A nanobody against an Achromobacter LexA DNA-binding domain protein

The target was an Achromobacter LexA repressor DNA-binding domain-containing protein, possibly one domain of it: MAHAAQHQAPAAAPKRSTLPLTRRQHEILAFIEMSIKLCGIPPSRVEIAEAFGFRSPNAAEDHLKALHRKGAIDLVPGIARGIRLPSPPSPMWKQP

The starting binder was a nanobody: EVQLVESGGGLVQTGGSLRLSCTASGSLSGLLRGGWYRQVPGTQYELVAGITSGGITKYEDSVKGRFTISRDNAKNTLYLQMNSLKPEDTGMYYCAGYFRGSGRPSWGQGTQVTVSS

Folding the sequences together gives this model.
């Protein structure tokens, strides 16, 4: 074992990951993007759960954490609408 | 899929009022978020007013106090009441909504609002 001490570092998930999104994750991200574009108001966990038929806001939170780990969104701890997009969304309202 | 149709635009004098309607082909009770956008000549599209399923609203600064967004689920209609209209409010007004289960937003085709001096 010629490894430098590979200690059990705290699980420092990559702060920005480009891992591929699942179909469901793409749908949730699209909802977040359009919520901001349509209303200027990031969605709450309750609103995400309503949008996708989840039984609780905890299920929405789990999806948000997964999106954050994959670098698709930034999360502000302790804030119900604390979701930020790393890049500005494309103008989807431009649908003549 | 839900289709949205705007109506209520037209020509109005400065200081006048208009009420825009956005009627959904399906139940508006499934509307998770909706809003009104406008394109003013020489500018990009901008959010005018937005509303969430829980009734939280947001207004572009230049329309606060003059415009009111509301919804009437019984009539499947999203409204924009526009009071104290100014020439700079002139533009094409679009309704958009994200409905439960759709996976993408629905858009109207727009209604023209022209405010004369």
């Amino acid at each position: 074992m010629a490894h430098a001490a590979q200690h059990q570092a705290p699980a420092a998930a990559p702060k920005r990951s480009t891992l591929p999104l699942t179909r469901r994750q793409h749908e949730i991200l699209a909802f977040i993007e359009m919520s901001i574009k349509l209303c200027g108001i990031p969605p709450s966990r309750v609103e995400i759960a309503e949008a996708f038929g989840f039984r609780s806001p905890n299920a929405a939170e789990d999806h948000l954490k997964a999106l954050h780990r994959k670098g698709a969104i930034d999360l502000v701890p302790g804030i119900a609408r604390g979701i930020r997009l790393p890049s500005p969304p494309s103008p989807m309202w431009k649908q003549p | 899929e839900v289709q949205l149709v705007e109506s209520g635009g037209g020509l109005v004098q400065t200081g006048g009022s208009l009420r825009l309607s956005c009627t959904a082909s399906g139940s508006l009770s499934g509307l998770l978020r909706g809003g009104w956008y406008r394109q003013v000549p020489g500018t990009q599209y901008e959010l005018v007013a937005g509303i969430t399923s829980g009734g939280i609203t947001k207004y572009e600064d230049s329309v606060k106090g003059r415009f009111t967004i509301s919804r009437d689920n019984a009539k499947n209609t999203l409204y924009l009441q526009m009071n104290s209209l100014k020439p700079e409010d002139t533009g094409m007004y679009y309704c958009a909504g994200y409905f439960r289960g759709s996976g993408r937003p629905s858009w109207g085709q727009g209604t023209q609002v022209t405010v004369s001096s």

The site on the target centered on a largely hydrophobic helical face (F31, M34, L38, C39), followed by a loop (G40, I41). Nearby lay the acidic E47 and E50, the small A51, the basic R81 and a tail carrying W93. Binder L32, Y98 and P105 covered F31 and M34, while its R33 reached toward E47. Its framework residues Y37 and L47 rested on L38 and C39, and its K58 hydrogen-bonded to the backbone of G40.

All structures, and all verdicts on whether binding rose, fell or held, came from computation rather than experiment. Each round was compared with the parent, the best design up to then. Numbering is sequential along each chain, rather than by an antibody scheme.

In round 1, the replacement G50L was predicted to destabilize the complex. This CDR2 glycine had just grazed target L38 and C39, and the leucine variant could not be docked with confidence. There may be too little room above those residues for a large side chain.

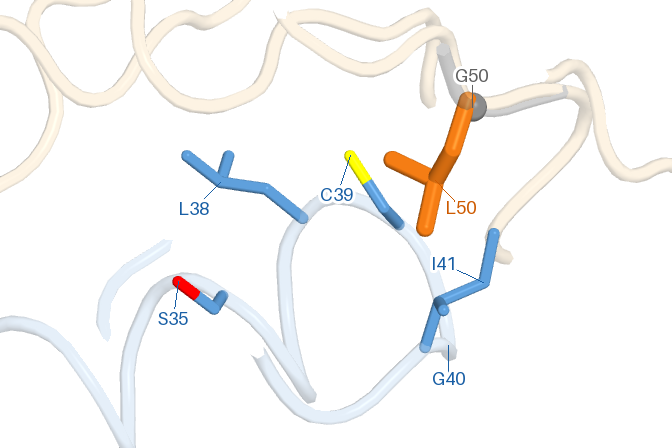
G50L laid onto the parent's pose near target L38, C39 and I41, with the old side chain gray, the new one orange and target residues blue. Throughout, dashed lines are the polar contacts of just the one model drawn; the description keeps to bonds found in a majority of the models.

Round 2 combined G50S, S53I and Y98L, and predicted binding was unchanged. The small serine at 50 settled against target C39, and leucine at 98 kept the tyrosine's contacts with F31 and M34. Isoleucine at 53 could not maintain the serine's hydrogen bond to target E50. Either these differences mattered little or they offset one another, and the parent was kept.

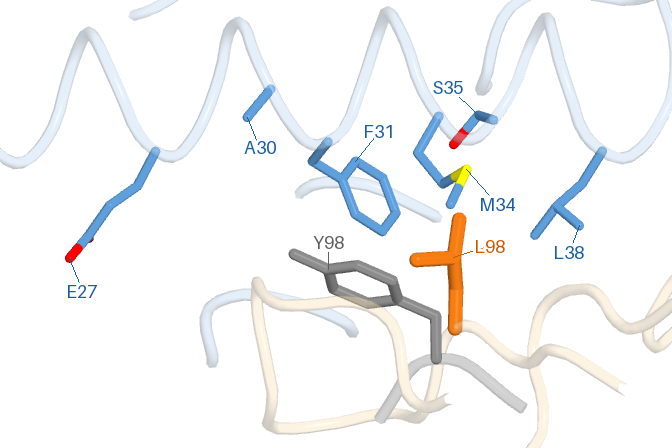
Y98L beside target F31, M34 and L38.

Round 3 brought R33G, I56L and P105L, which together left predicted binding where it was. Glycine gave up all of the arginine's contacts, including a salt bridge to target E47 and hydrogen bonds to S35 and the I41 backbone, but also ended its close approach to the like-charged R81. The new leucines at 56 and 105 lay against target I41 and M34, respectively. The pose shifted, and binder L32 traded F31 for E50, making the individual effects hard to separate.

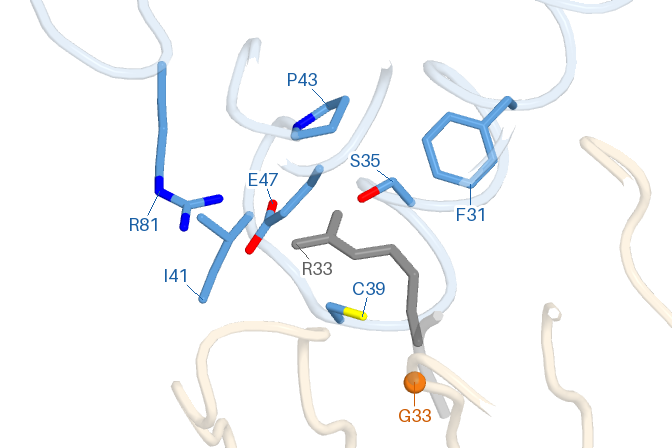
R33G among target S35, C39, I41, P43, E47 and R81.

G97M, in round 4, had no appreciable effect on predicted binding. The CDR3 glycine had only brushed target L38, and methionine found no lasting partner, so its added hydrophobic surface apparently went unused.

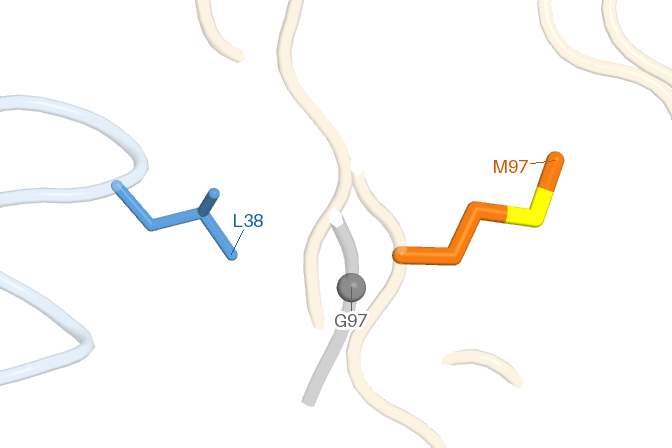
G97M near target L38.

With G101V in round 5, predicted binding was again unchanged. This CDR3 position had no persistent contact with the target in the parent. The variant's placement was uncertain, so there was no structural explanation to offer.

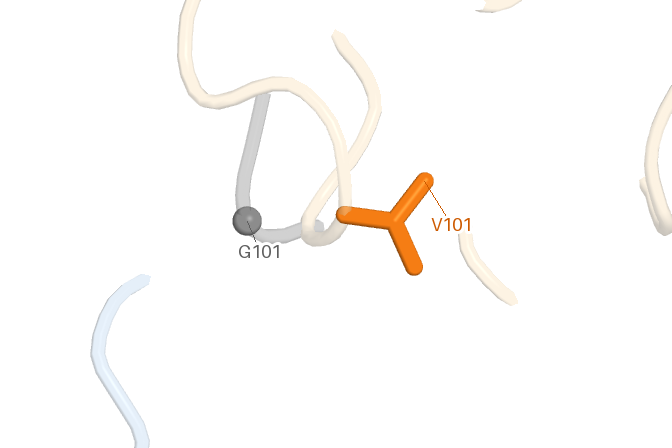
G101V laid onto the parent's pose, with no target residue close enough to be drawn.

Round 6 introduced G34K, T52K and R100Y, a set predicted to diminish binding. In the parent, binder G34 sat at the edge of target L38 and C39, T52 skimmed I41 and E47, and R100 hydrogen-bonded to the E50 backbone. No reliable pose emerged. Long, charged lysines may have crowded positions already close to the target, though no single replacement could be blamed.

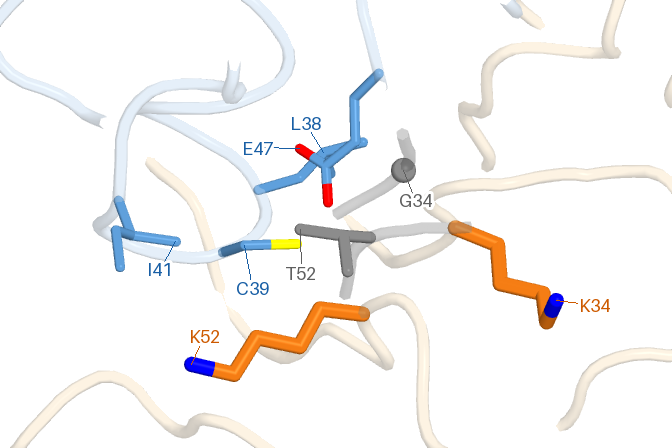
T52K and G34K with target L38, C39, I41 and E47.

Predicted binding was reduced in round 7 by I51V, T52V and Y98R. Binder I51 and T52 had made only glancing contacts, whereas Y98 had lain across target F31 and M34. Putting a charge on that hydrophobic patch was a plausible cost, as was losing the hydroxyl near target E47, but the variant had no dependable pose to distinguish them.

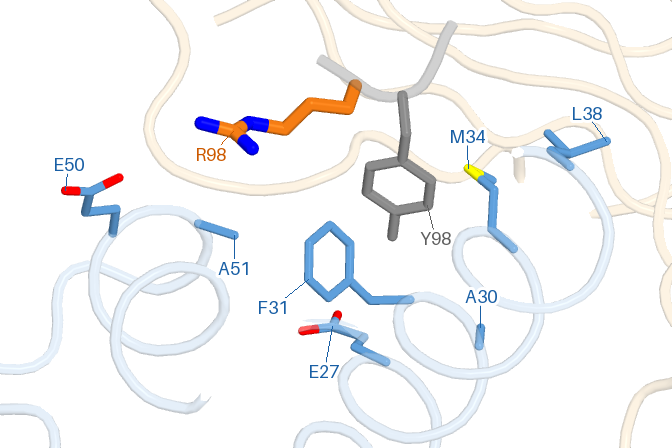
Y98R with target F31, M34, L38 and E50.

Round 8 tried T52N alone, and predicted binding held steady. Asparagine kept a modest, polar side chain at a position bordering target I41 and E47. Its own contacts remained unknown because the model was uncertain, and threonine stayed.

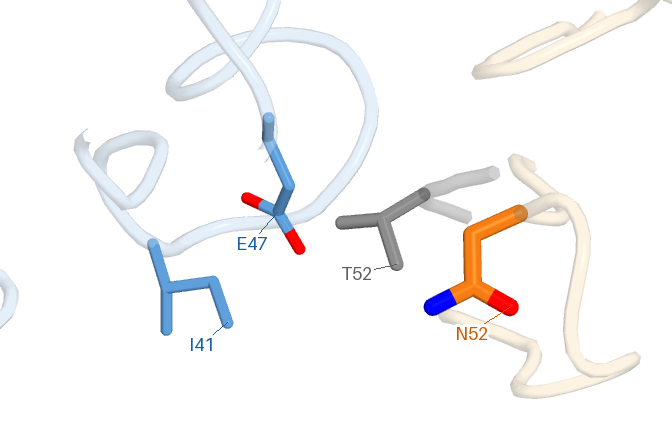
T52N near target I41 and E47.

In round 9, Y98I was predicted neither to boost nor to diminish binding. Isoleucine retained target F31 and M34 and also reached L38. Elsewhere, binder R33 exchanged its hydrogen bond to S35 for one to the P42 backbone, and R100 lost its bond to E50. Together with the earlier leucine, this suggested that hydrophobic cover mattered more at 98 than an aromatic ring.

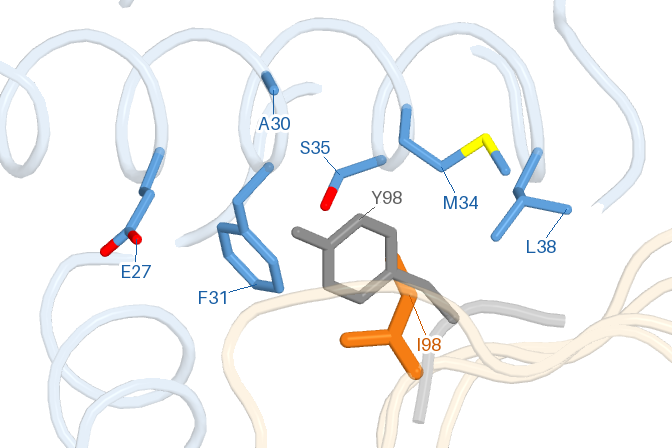
Y98I against target F31, M34 and L38.

G50M, the replacement in round 10, was predicted to destabilize the complex. Like leucine at this position, methionine yielded no trustworthy pose. Even a flexible chain seemed too large for the space over target L38 and C39, where the smaller serine had been accommodated.

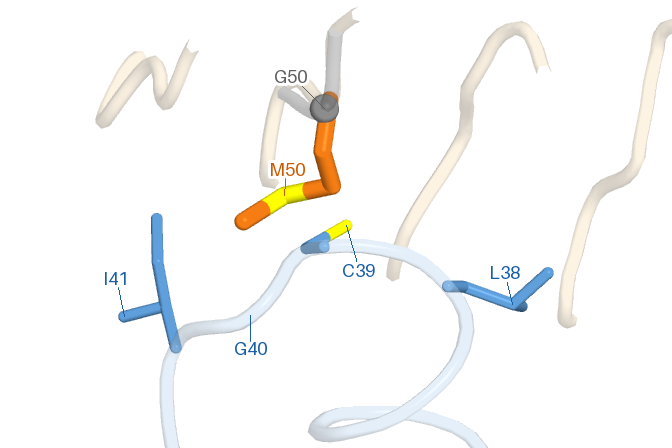
G50M laid onto the parent's pose beside target L38, C39, G40 and I41.

Round 11 made I56L by itself, with no change in predicted binding. The CDR2 isoleucine had been in marginal contact with target I41 and R81, and leucine leaned more fully on I41. That extra hydrophobic contact brought no evident benefit.

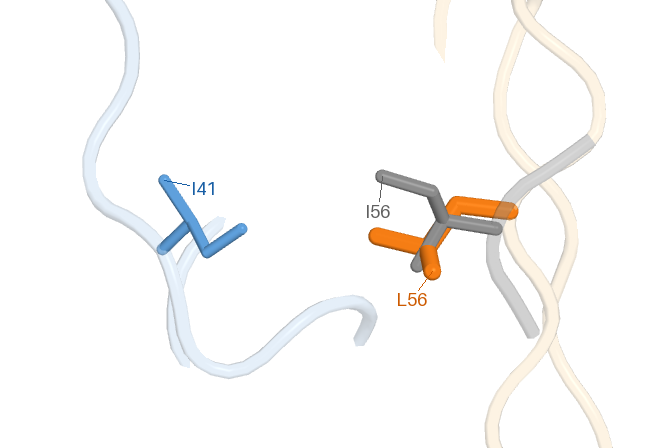
I56L next to target I41, with the old binder laid onto the new pose.

Predicted binding was also preserved with R100T in round 12. The shorter threonine lost the arginine's hydrogen bond to the backbone of target E50 and made no sustained contact of its own, while binder W107 let go of Q95. Both interactions therefore looked dispensable.

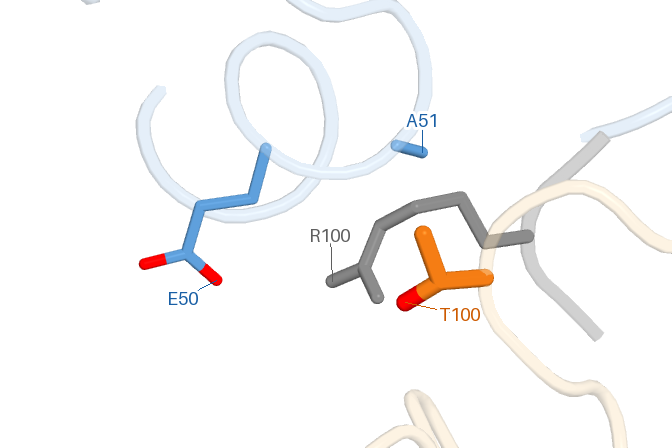
R100T near target E50 and A51.

In round 13, G34E, G35F and R100H were together predicted to diminish binding. Both CDR1 glycines had lain just within reach of target L38, and the variant could not be placed reliably. Since threonine had already removed the bond made by binder R100 without penalty, suspicion fell mainly on the charge and bulk added at 34 and 35, although neither was tested alone.

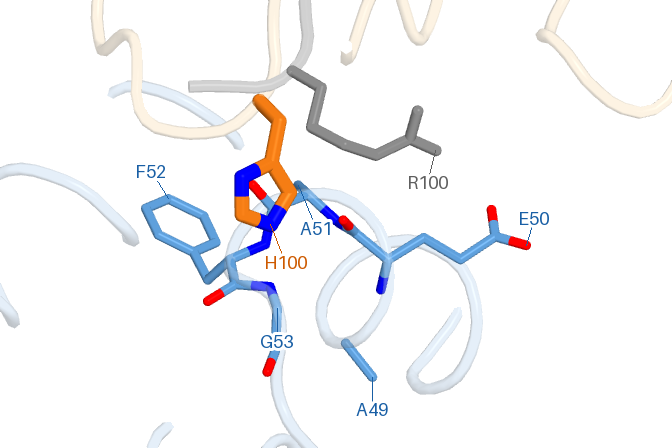
R100H laid onto the parent's pose near target E50, A51 and F52.

Round 14 combined L32M, G35R and A96E, and predicted binding was reduced. Binder L32 had bridged target F31 and A51, while G35 and A96 both fringed L38. The resulting pose was too uncertain to read. Crowding charged side chains around a target leucine seemed a likely problem, but the methionine could have contributed too.

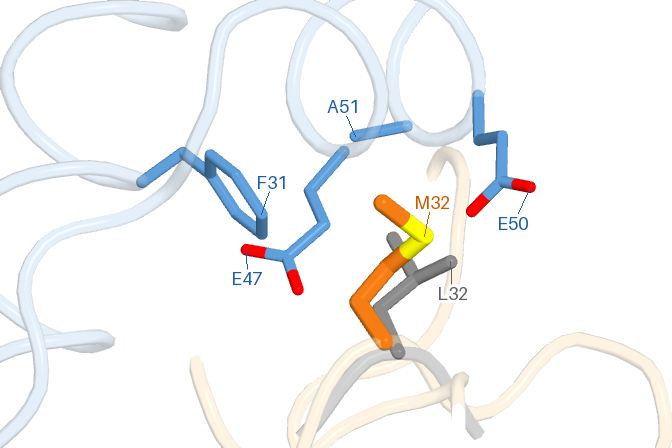
L32M laid onto the parent's pose with target F31, E47, E50 and A51.

In round 15, R33A was predicted to stabilize the complex greatly. The CDR1 arginine had looked well connected, with its salt bridge to target E47, its hydrogen bonds, and packing against S35, C39 and P43. Alanine made only light contact with target M34, S35, L38 and C39. However, the unfavorable proximity to R81 was gone, and the backbone of binder G54 now hydrogen-bonded to E47. Binder R100 and W107 lost their contacts with E50 and Q95.

The arginine probably cost more in crowding and repulsion than its bonds repaid. Glycine had also removed it without a net gain, but in the company of other replacements and with a shifted pose; alanine's methyl group and more restrained backbone may have made the difference. This variant became the parent.

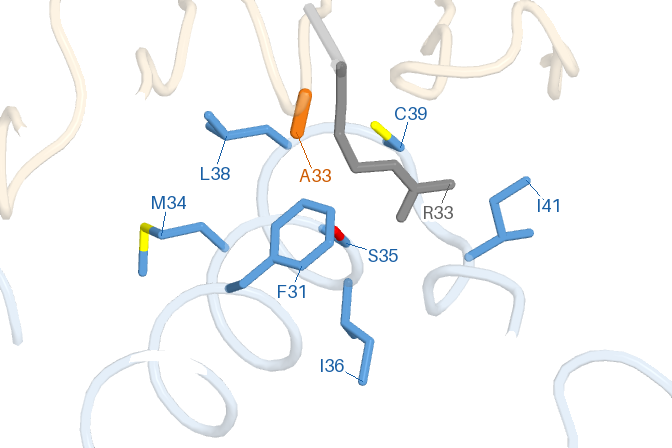
R33A facing target M34, S35, L38 and C39.

Round 16 added G30N, G34S and I56T, and predicted binding improved. Threonine at 56 kept the contacts that isoleucine now made with target I41 and R81, and added a hydrogen bond to R81. Serine at 34 stayed in light contact with L38 and C39, while position 30 remained out of steady contact. Binder A33 gained packing against L38 and T52 against E47, although Y37 and Y45 lost theirs with L38 and Q95. The new hydrogen bond was an attractive explanation, but the gain belonged to the set, which was carried forward whole.

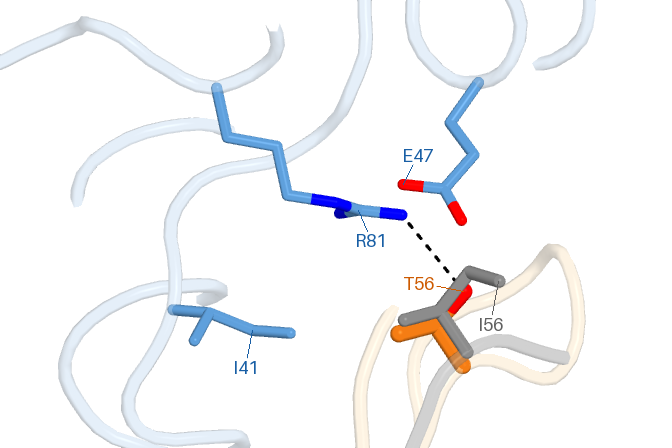
I56T with target I41, E47 and R81.

L32F, in round 17, was predicted to diminish binding. Phenylalanine contacted target F31 and A51 just as leucine had, but binder T52 lost its packing against E47. The larger ring may have nudged the neighboring CDR2 out of position, and leucine was retained.

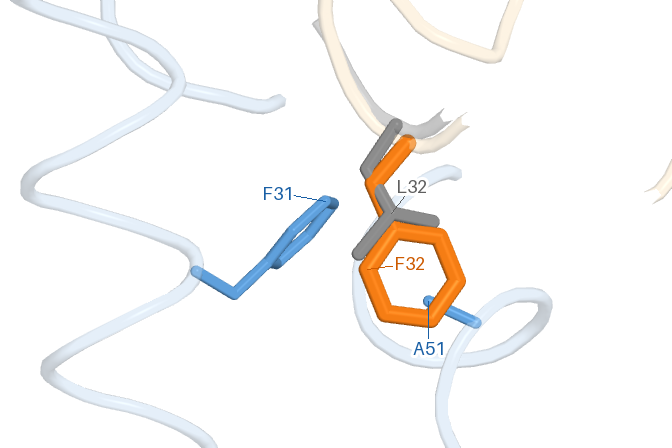
L32F against target F31 and A51.

Round 18 made L32A, G55A and P105S, and predicted binding fell sharply. Alanine at 32 still met target F31 but no longer reached A51, and serine at 105 only grazed M34, which proline had covered. Position 55 remained on the margin of E47. Thinning the hydrophobic contacts in two places was the likeliest cause, though losing glycine's flexibility at 55 could also have mattered.

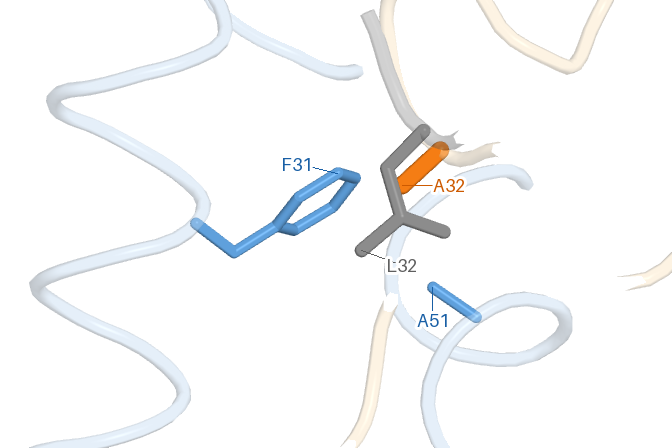
L32A with target F31 and A51.

The best design overall came from round 16 and carried G30N, R33A, G34S and I56T. Its interface was modelled with confidence, and its predicted binding was far better than at the start.

Its sequence was: EVQLVESGGGLVQTGGSLRLSCTASGSLSNLLASGWYRQVPGTQYELVAGITSGGTTKYEDSVKGRFTISRDNAKNTLYLQMNSLKPEDTGMYYCAGYFRGSGRPSWGQGTQVTVSS

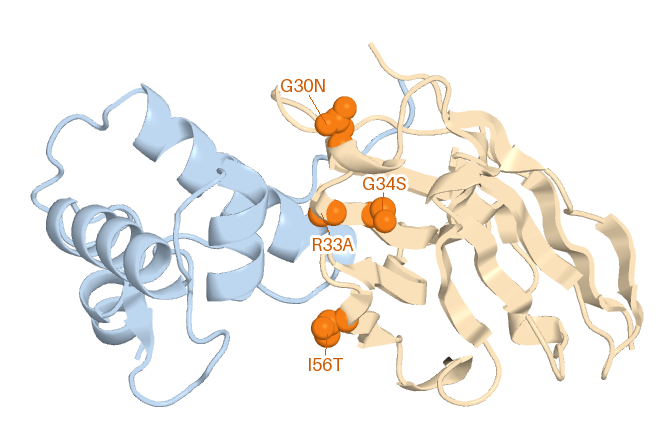
The final complex, with the target pale blue, the binder pale orange and side chains that differ from the start as orange spheres.

For this target, the predictions favored well-fitted hydrophobic cover on the helical face. Leucine at binder position 32 spanned target F31 and A51, and was preferred to phenylalanine and probably to alanine. Binder Y98 and P105 covered M34, with aliphatic side chains tolerated at 98 in the starting background. The framework, never varied, completed the surface: L47 lay on target L38 and C39, Y37 on W93, and W107 on W93 and P96.

Near target L38 and C39, the models favored small side chains, above all alanine in place of arginine at binder position 33. Glycine or serine suited 34 and 50, and glycine was kept at 35. Toward the charged part of the site, they favored short, neutral hydrogen-bonding groups, with binder T52 and the G54 backbone engaging E47, and T56 engaging R81. Binder K58 and Y37 held the target backbone at G40 and K37, while the arginine at 100 appeared optional.

The predictions argued against bulk at binder position 50 and against a long positive side chain at 33, near target R81, even when it formed a salt bridge. Less certainly, because the replacements came in groups, they also disfavored large or charged residues crowded around target L38, a charge on the F31 and M34 patch, and trimming the hydrophobic side chains that covered it.